# A nanobody against Immunity protein 27

A tryptophan in a loop of Immunity protein 27, part of a bacterial polymorphic toxin system, is the landmark of the site examined here. The surface around it mixes hydrophobic side chains with arginines, an acidic helix and a glycine-rich loop.

Target sequence: MQLTPEETQLIGAWLYTNAKLQADANAQRIEWLLDHQLRYVARDESGWLRLYQDPADGRYWELSFPQGHLQGGGPPALTRLEREEAIRRYGLVC

Starting nanobody: QVQLVESGGGLVQAGGSLRLSCAASGSSHGGAIMGWYRQAPGKQRELVAAISWVGSAKYADSVKGRFTLSRDNAKNTVYLQMNSLKPEDTAVYYCNVPFALSYWGQGTQVTVSS

The two are predicted to dock like this:
Amino acid sequence: MQLTPEETQLIGAWLYTNAKLQADANAQRIEWLLDHQLRYVARDESGWLRLYQDPADGRYWELSFPQGHLQGGGPPALTRLEREEAIRRYGLVC
Amino acid sequence: QVQLVESGGGLVQAGGSLRLSCAASGSSHGGAIMGWYRQAPGKQRELVAAISWVGSAKYADSVKGRFTLSRDNAKNTVYLQMNSLKPEDTAVYYCNVPFALSYWGQGTQVTVSS
């Protein structure tokens, strides 16, 4: 379940099965990463985006909800940000 | 490990108002985007409104101008002010947060009579 060096984006989806919403494998993996591996760093000015960092290698990951009109706030997505981009967009001090 | 408690539902005449509350407790991922959803009999749940940590809110087209979502971050509580209610707004209303598909509350019934 750990992020690979080649991954740059994880996009979750909701699955409908007999009128039940369920998180797909990517959405479940994103939730696990946020709970167990990634460290919360900051939110953006709008409050809709969040920045996390992987302590294993220092990479930055932005949590978003690109289909926020769907139930549960929509399925999550994680997108890698380059360190310099993360510093600029979230005002990090390093 | 988020717990959600909805309240404020009831029976109201068309044109009336209700105010729903959702209190969140437990850990969440660095602050909450919180949303209200509703489910009418025989239909799937639909988003009514969602609000970011800083108070930026989004609304379904069917409720724009009638419903206002606000939040009190000190209490981890969001409020849905529902004005000019219509019979079509009759539903069970649920509060939810991202990643909490398995933690839906019992909901609160809103019934709007004509």

Numbering is sequential along each chain and follows no antibody scheme. Every structure and binding effect below is a computed estimate, and none was measured.

In the starting model, the nanobody's I33, S52, S56 and K58 gathered around that tryptophan, the target's W48. From CDR3, F99 lay against a largely hydrophobic patch near the target's F65, and L101 met the target's W14 and L21. H29 of CDR1 reached the target's L34 and D35. Each variant was built on the current lead, the best design up to that point, and compared with it.

## G30R

Following G30R, the target was predicted to be bound about as well as by the starting design. Neither glycine nor arginine at this CDR1 position made a steady contact, so the added charge apparently found no partner. The binder's neighbouring H29 stopped packing on the target's D35, at no evident cost. The mutation was not kept.

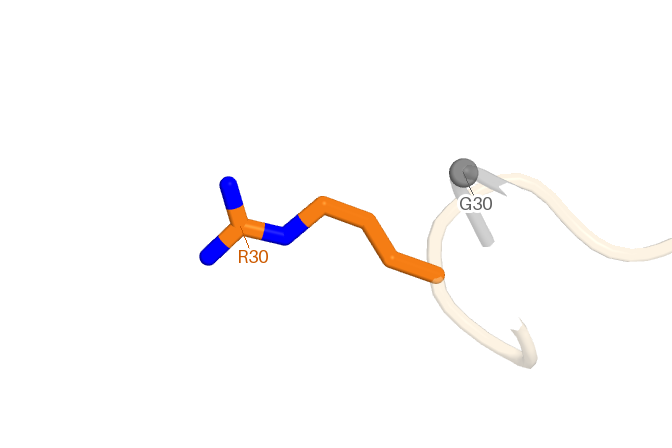
G30R, with the old binder laid onto the new pose and no target residue near enough to draw; close-ups show old side chains in gray, new ones in orange and target residues in blue. In every panel, a dashed line is a polar contact in that particular model; the description keeps to bonds found in a majority of the models.

## V97I

After V97I, the binder was expected to bind as before. This CDR3 valine only grazed the target's G72, and isoleucine made no lasting contact, leaving its extra methyl group little to contribute. Valine stayed.

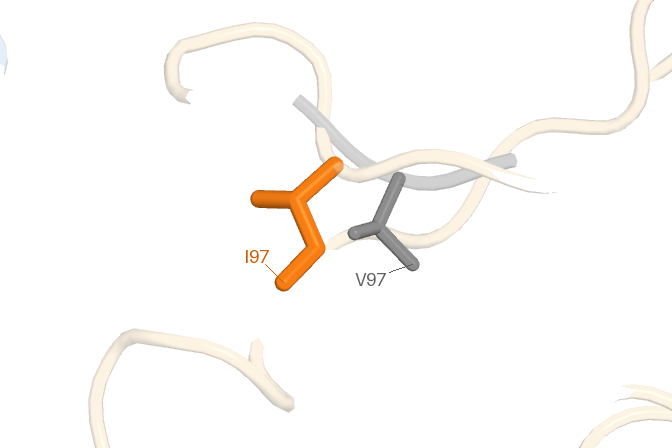
V97I, with no target residue close enough to be drawn.

## S52R+S56P

Giving the binder S52R+S56P resulted in a predicted loss of binding. In CDR2, S52 had hydrogen-bonded to the backbone of the target's S46 and packed on G47 and W48, while S56 both packed on and hydrogen-bonded to W48. The variant could not be docked reliably. Arginine may be too long for so close an approach, and proline has no hydroxyl, but either could have been responsible. Both serines remained.

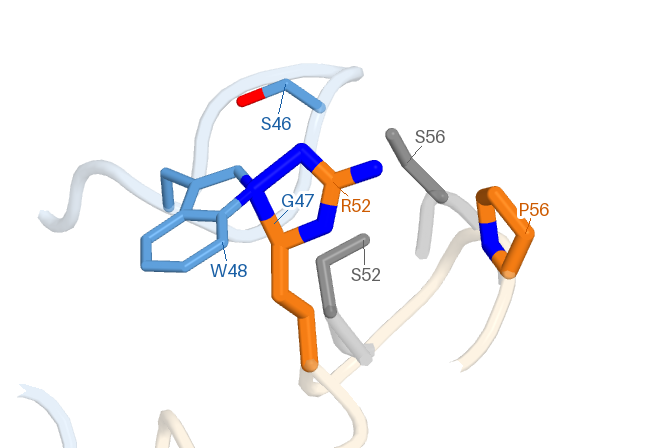
S52R+S56P beside the target's S46, G47 and W48.

## P98L+L101N

The modelled affinity of P98L+L101N sank below that of the current lead. The binder's P98 had rested on the target's F65, and L101 on the target's W14, L21 and Q22. With no dependable pose to inspect, I can only suggest that freeing the CDR3 backbone, or putting an amide against hydrophobic residues, was costly. The pair was dropped.

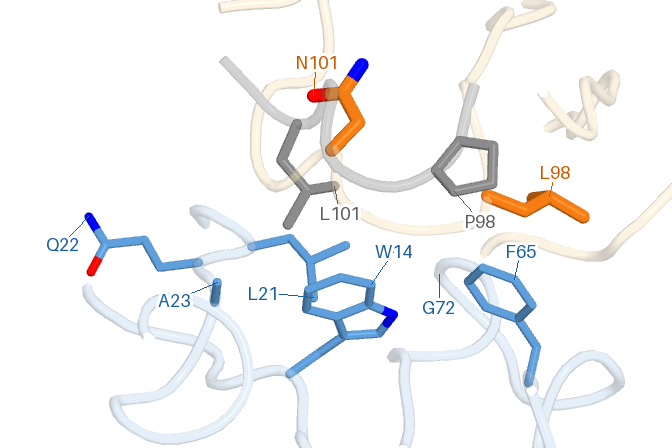
P98L+L101N with the target's W14, L21, Q22, A23, F65 and G72.

## G30L+V54G

With G30L+V54G, the target was predicted to be held less well, and the pair was discarded. The binder's G30 had no regular partner, whereas V54 in CDR2 covered the target's S46 and G47. The new placement was uncertain. Losing the valine's packing is a plausible cause, although an effect of the leucine cannot be excluded.

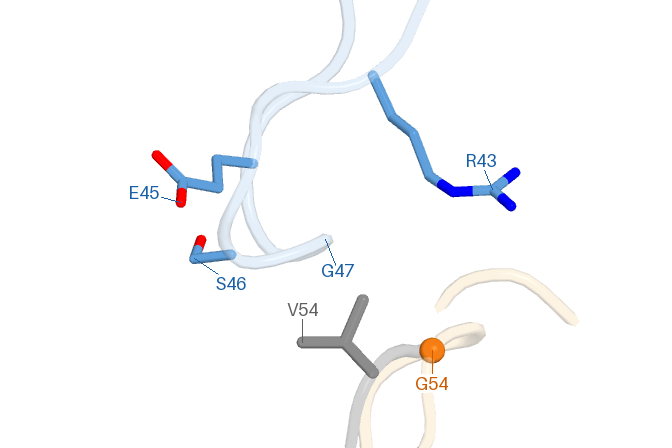
V54G near the target's R43, E45, S46 and G47.

## F99N

After F99N, the binder was expected to bind more loosely. The CDR3 phenylalanine had spanned the target's I30, E31, L34, L63, F65 and P76, and the asparagine variant found no convincing pose. A small neutral amide presumably gave up that packing without offering anything in return. The lead was unchanged.

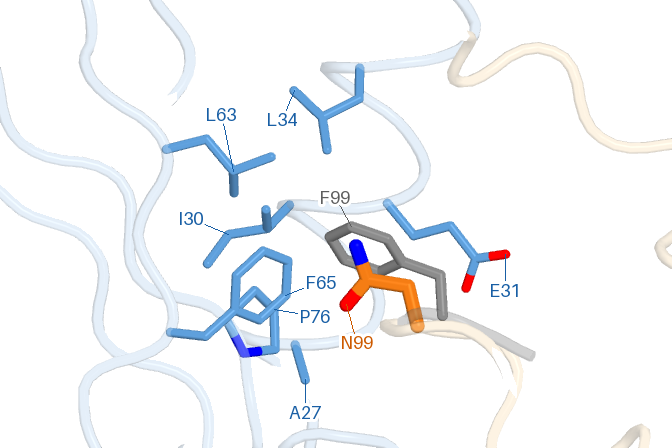
F99N among the target's A27, I30, E31, L34, L63, F65 and P76.

## F99D

Substituting F99D produced essentially no change in predicted binding. Aspartate gave up most of the ring's contacts but still touched the target's F65 and formed a salt bridge with the target's R50. That charge pairing, unavailable to asparagine, may have repaid the lost packing. An aromatic ring was therefore not essential here, though the mutation was not adopted.

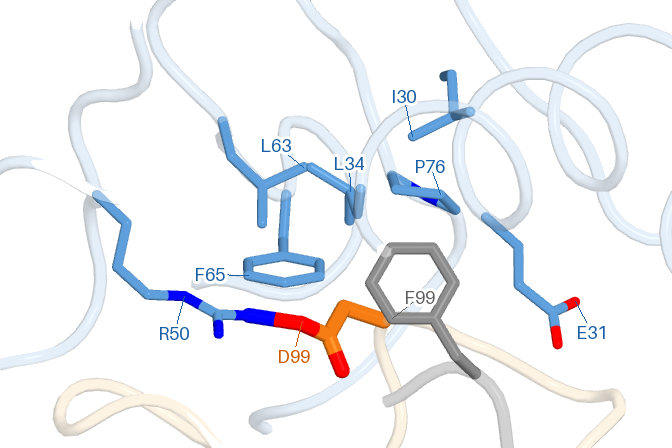
F99D with the target's I30, E31, L34, R50, L63, F65 and P76.

## G31E

The computed affinity of G31E stayed level with the current lead. Where the CDR1 glycine had made no steady contact, glutamate formed a salt bridge with the target's R43, a hydrogen bond to its Y40 and a backbone hydrogen bond to its R50. Meanwhile the binder's V54 lost the target's G47, and F99 lost the target's I30. Those losses, or the cost of desolvating a charge, may have cancelled the gain. Glycine was retained.

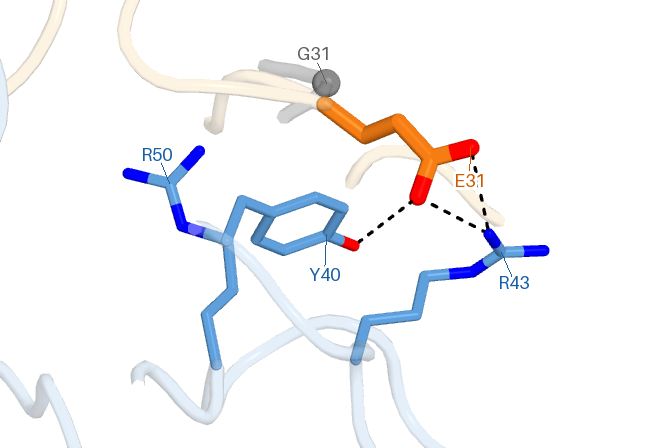
G31E beside the target's Y40, R43 and R50.

## A32I+N96S

Following A32I+N96S, the target was predicted to be bound better, and this variant became the current lead. In CDR1, alanine had scarcely reached the target's R50, while isoleucine packed against it; an arginine's long side chain offers useful surface to a hydrophobic neighbour. In CDR3, serine settled on the target's G72, which asparagine had only brushed. The framework's Y37 also gained a hydrogen bond to the backbone of the target's G68. Closer fit at both positions may have helped, but neither mutation was tested alone.

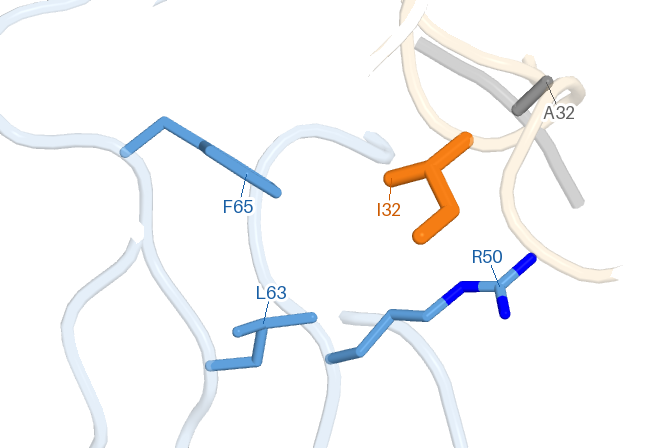
A32I with the target's R50, L63 and F65.

## G30L+I33P

After G30L+I33P, the binder was expected to bind more weakly. Its G30 had no steady contact to lose, but I33, also in CDR1, had packed on the target's W48 and F65. No trustworthy pose emerged, which left open whether the leucine or the proline was at fault. Neither was carried forward.

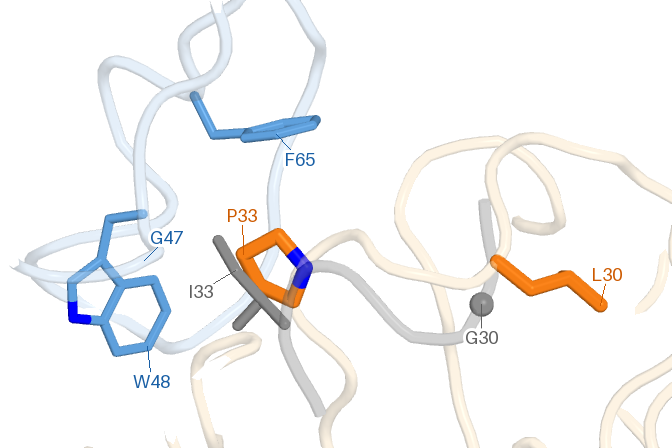
G30L+I33P with the target's G47, W48 and F65.

## I33P

Introducing I33P alone also brought a predicted loss of binding, again without a reliable pose. Proline was thus enough to do harm in this lead. It restricts the backbone and reaches less far than isoleucine, so it may have been unable to meet the target's W48 and F65 with the binder seated as it was. Isoleucine stayed.

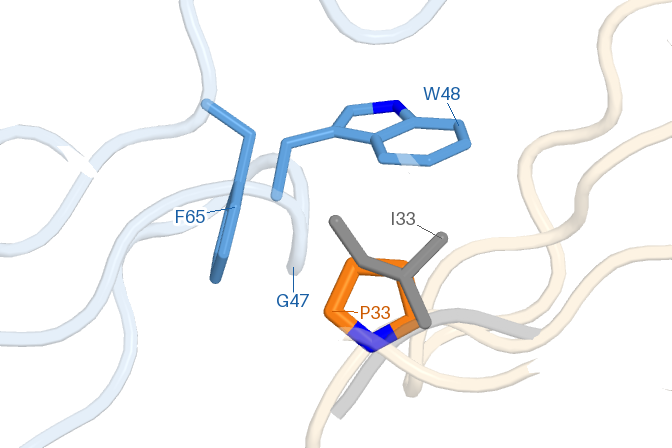
I33P near the target's G47, W48 and F65.

## H29W+W53G

The modelled affinity of H29W+W53G fell below that of the current lead. The binder's H29 had packed on the target's L34 and hydrogen-bonded to D35, but tryptophan held no steady contact. In CDR2, W53 had lain on the target's R43, and glycine barely reached R43 or G47.

The binder shifted, gaining a backbone hydrogen bond from G31 to the target's R50 but losing I32's packing on that arginine and Y37's bonds to the backbone of the target's G68 and L70. The new arrangement apparently did not repay what was lost, and the pair was set aside.

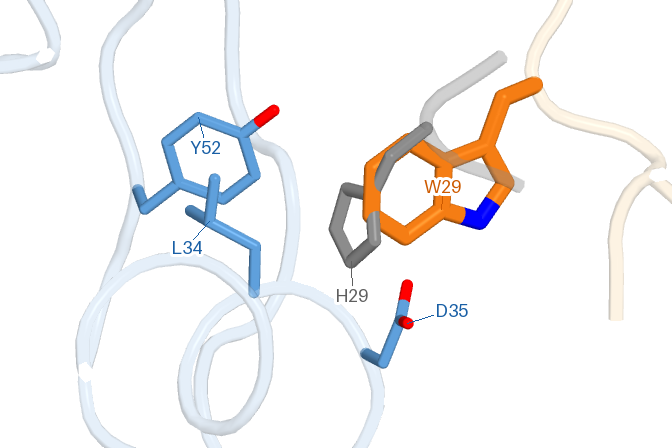
H29W with the target's L34, D35 and Y52, the old binder laid onto the new pose.

## W53G+F99A

With W53G+F99A, the target was predicted to be bound more tightly, giving a new lead. Both mutations removed large rings. G53 only skimmed the target's R43 and G47, and A99 kept just F65 from the phenylalanine's broad patch on the target.

Again the pose moved. The framework's Y37 gave up hydrogen bonds to the backbone of the target's G68, L70 and G73 and packed on its L21. The binder's Q39 bonded to the backbone of the target's A19, and the backbone of G31 to the target's R50. Removing bulk probably let the nanobody settle differently. Since W53G also appeared in the preceding, weaker variant, its value may depend on its partner; neither mutation was isolated.

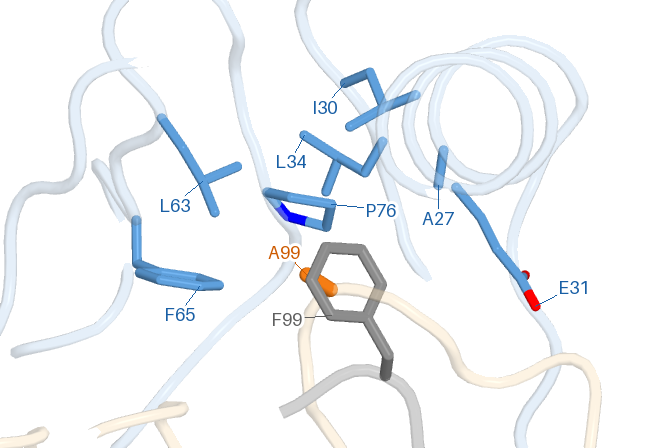
F99A among the target's A27, I30, E31, L34, L63, F65 and P76.

## S102D

After S102D, the binder was expected to bind far more loosely. In the current lead, this CDR3 serine hydrogen-bonded to the target's E31. Aspartate would replace that hydrogen-bond donor with a negative charge facing another, and repulsion is the likely reason that no credible pose was found. Serine was kept.

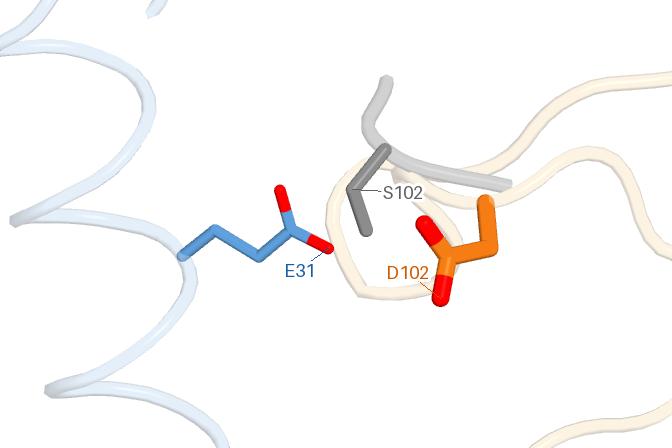
S102D beside the target's E31, the variant laid onto the earlier design's pose.

## L101S

Making the L101S mutation led to a predicted drop in binding. Leucine had packed on the target's W14 and L21, whereas serine reached only W14. The framework's Q44 and R45 also lost their contacts with the target's A19. Together with the earlier variant containing L101N, this suggested that the patch prefers a sizeable hydrophobic side chain, and leucine remained.

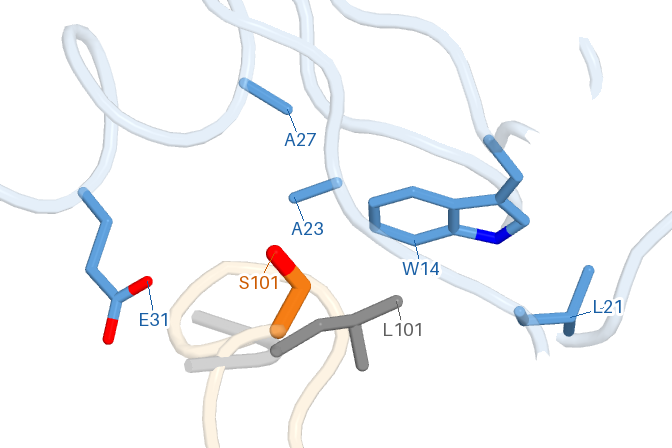
L101S with the target's W14, L21, A23, A27 and E31.

## G31T+I33H

The computed affinity of G31T+I33H sank far below that of the current lead. The binder's G31 had made a backbone hydrogen bond to the target's R50, and I33 had packed on the target's W48 and F65. The variant had no well-defined placement. A branched threonine could have disturbed the CDR1 backbone, or a polar histidine could have fitted poorly against the aromatic pair. Both were rejected.

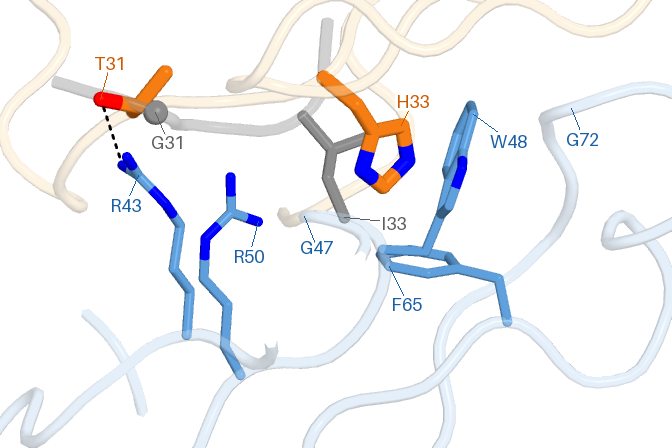
G31T+I33H with the target's R43, G47, W48, R50, F65 and G72.

## I33P in the W53G+F99A background

Following I33P in this background, the target was predicted to be bound better, and the variant took the lead. Proline kept isoleucine's packing on the target's W48 and F65. New backbone hydrogen bonds joined the binder's G30 to the target's R50, and G53 to the target's R43.

The same mutation had been harmful before W53G+F99A moved the binder. I infer that the new seating brought the aromatic pair within proline's reach, so that a stiffer CDR1 could become an advantage.

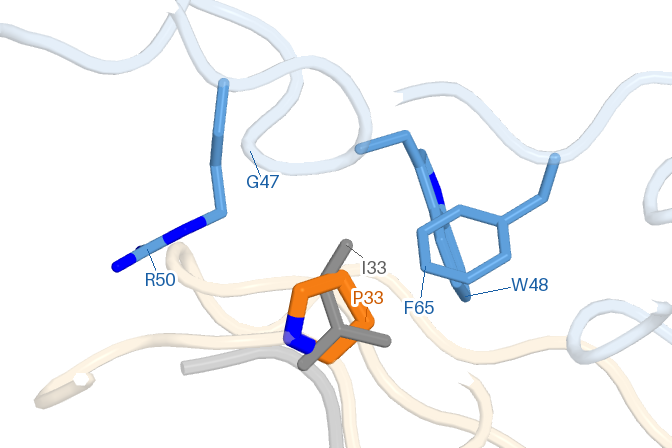
I33P with the target's G47, W48, R50 and F65.

## H29W

After H29W, the binder was expected to bind tighter, and the mutation was kept. Histidine had packed on the target's L34 and hydrogen-bonded to its backbone and to D35. Tryptophan traded those bonds for packing on both residues. The target's D35 lost its bond to the binder's Y103 but gained bonds to S28 and the backbone of Q1, while the binder's G53 lost its bond to the target's R43.

The broader ring seems to have covered this helix well while its neighbours satisfied the aspartate. It had found no such seat in H29W+W53G, which lacked F99A and I33P.

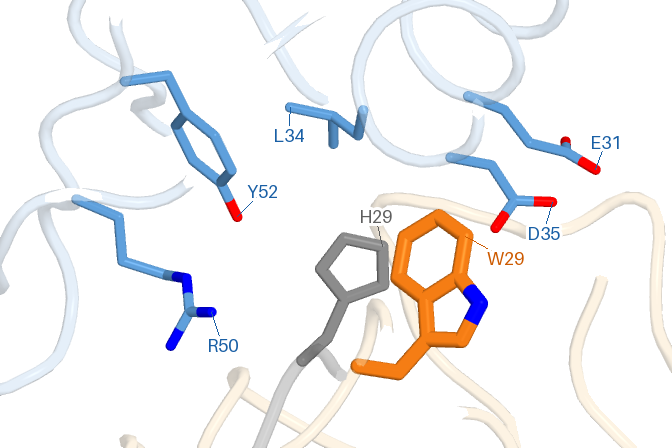
H29W with the target's E31, L34, D35, R50 and Y52.

## The resulting nanobody

The best design carried H29W+A32I+I33P+W53G+N96S+F99A. It was predicted to bind far better than the starting nanobody, with a confidently modelled interface.

Final sequence: QVQLVESGGGLVQAGGSLRLSCAASGSSWGGIPMGWYRQAPGKQRELVAAISGVGSAKYADSVKGRFTLSRDNAKNTVYLQMNSLKPEDTAVYYCSVPAALSYWGQGTQVTVSS

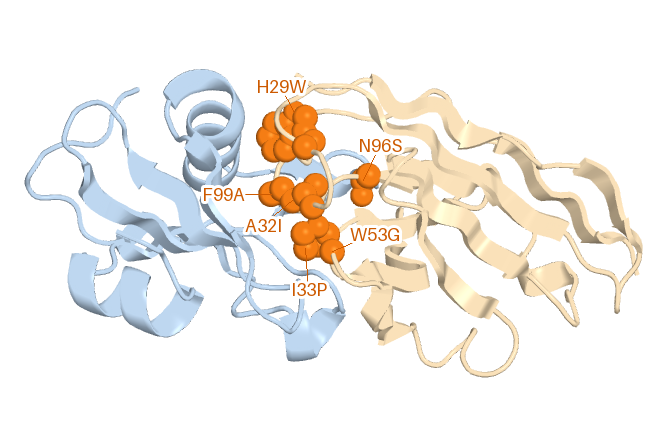
The whole final complex, with the target in pale blue, the binder in pale orange and side chains that differ from the start as orange spheres.

## What this target wants from a binder

The predictions favor a CDR1 fitted closely to the target: tryptophan at 29 on the target's L34 and D35, glycines at 30 and 31 offering their backbone to its R50, isoleucine at 32 against that arginine, and proline at 33 on its W48 and F65. In CDR2, they favor keeping S52 and V54 against the target's loop from S46 to W48, although both were changed only in pairs.

In CDR3, the favored arrangement has P98 and A99 on the target's F65, a hydrophobic residue at 101 on its W14 and L21, and a hydrogen-bond donor at 102 for its E31. The framework's Y37, Q39, Q44 and R45 extend the modelled interface along the target's strand from W14 to L21.

The predictions argue against an acid at binder position 102, a small polar residue at 101, asparagine at 99 and the G31T+I33H pair. Extra contacts alone did not ensure a gain. Above all, proline at 33 and tryptophan at 29 were favored only after positions 53 and 99 had both been made small, so they should be judged together with the pose that accommodates them.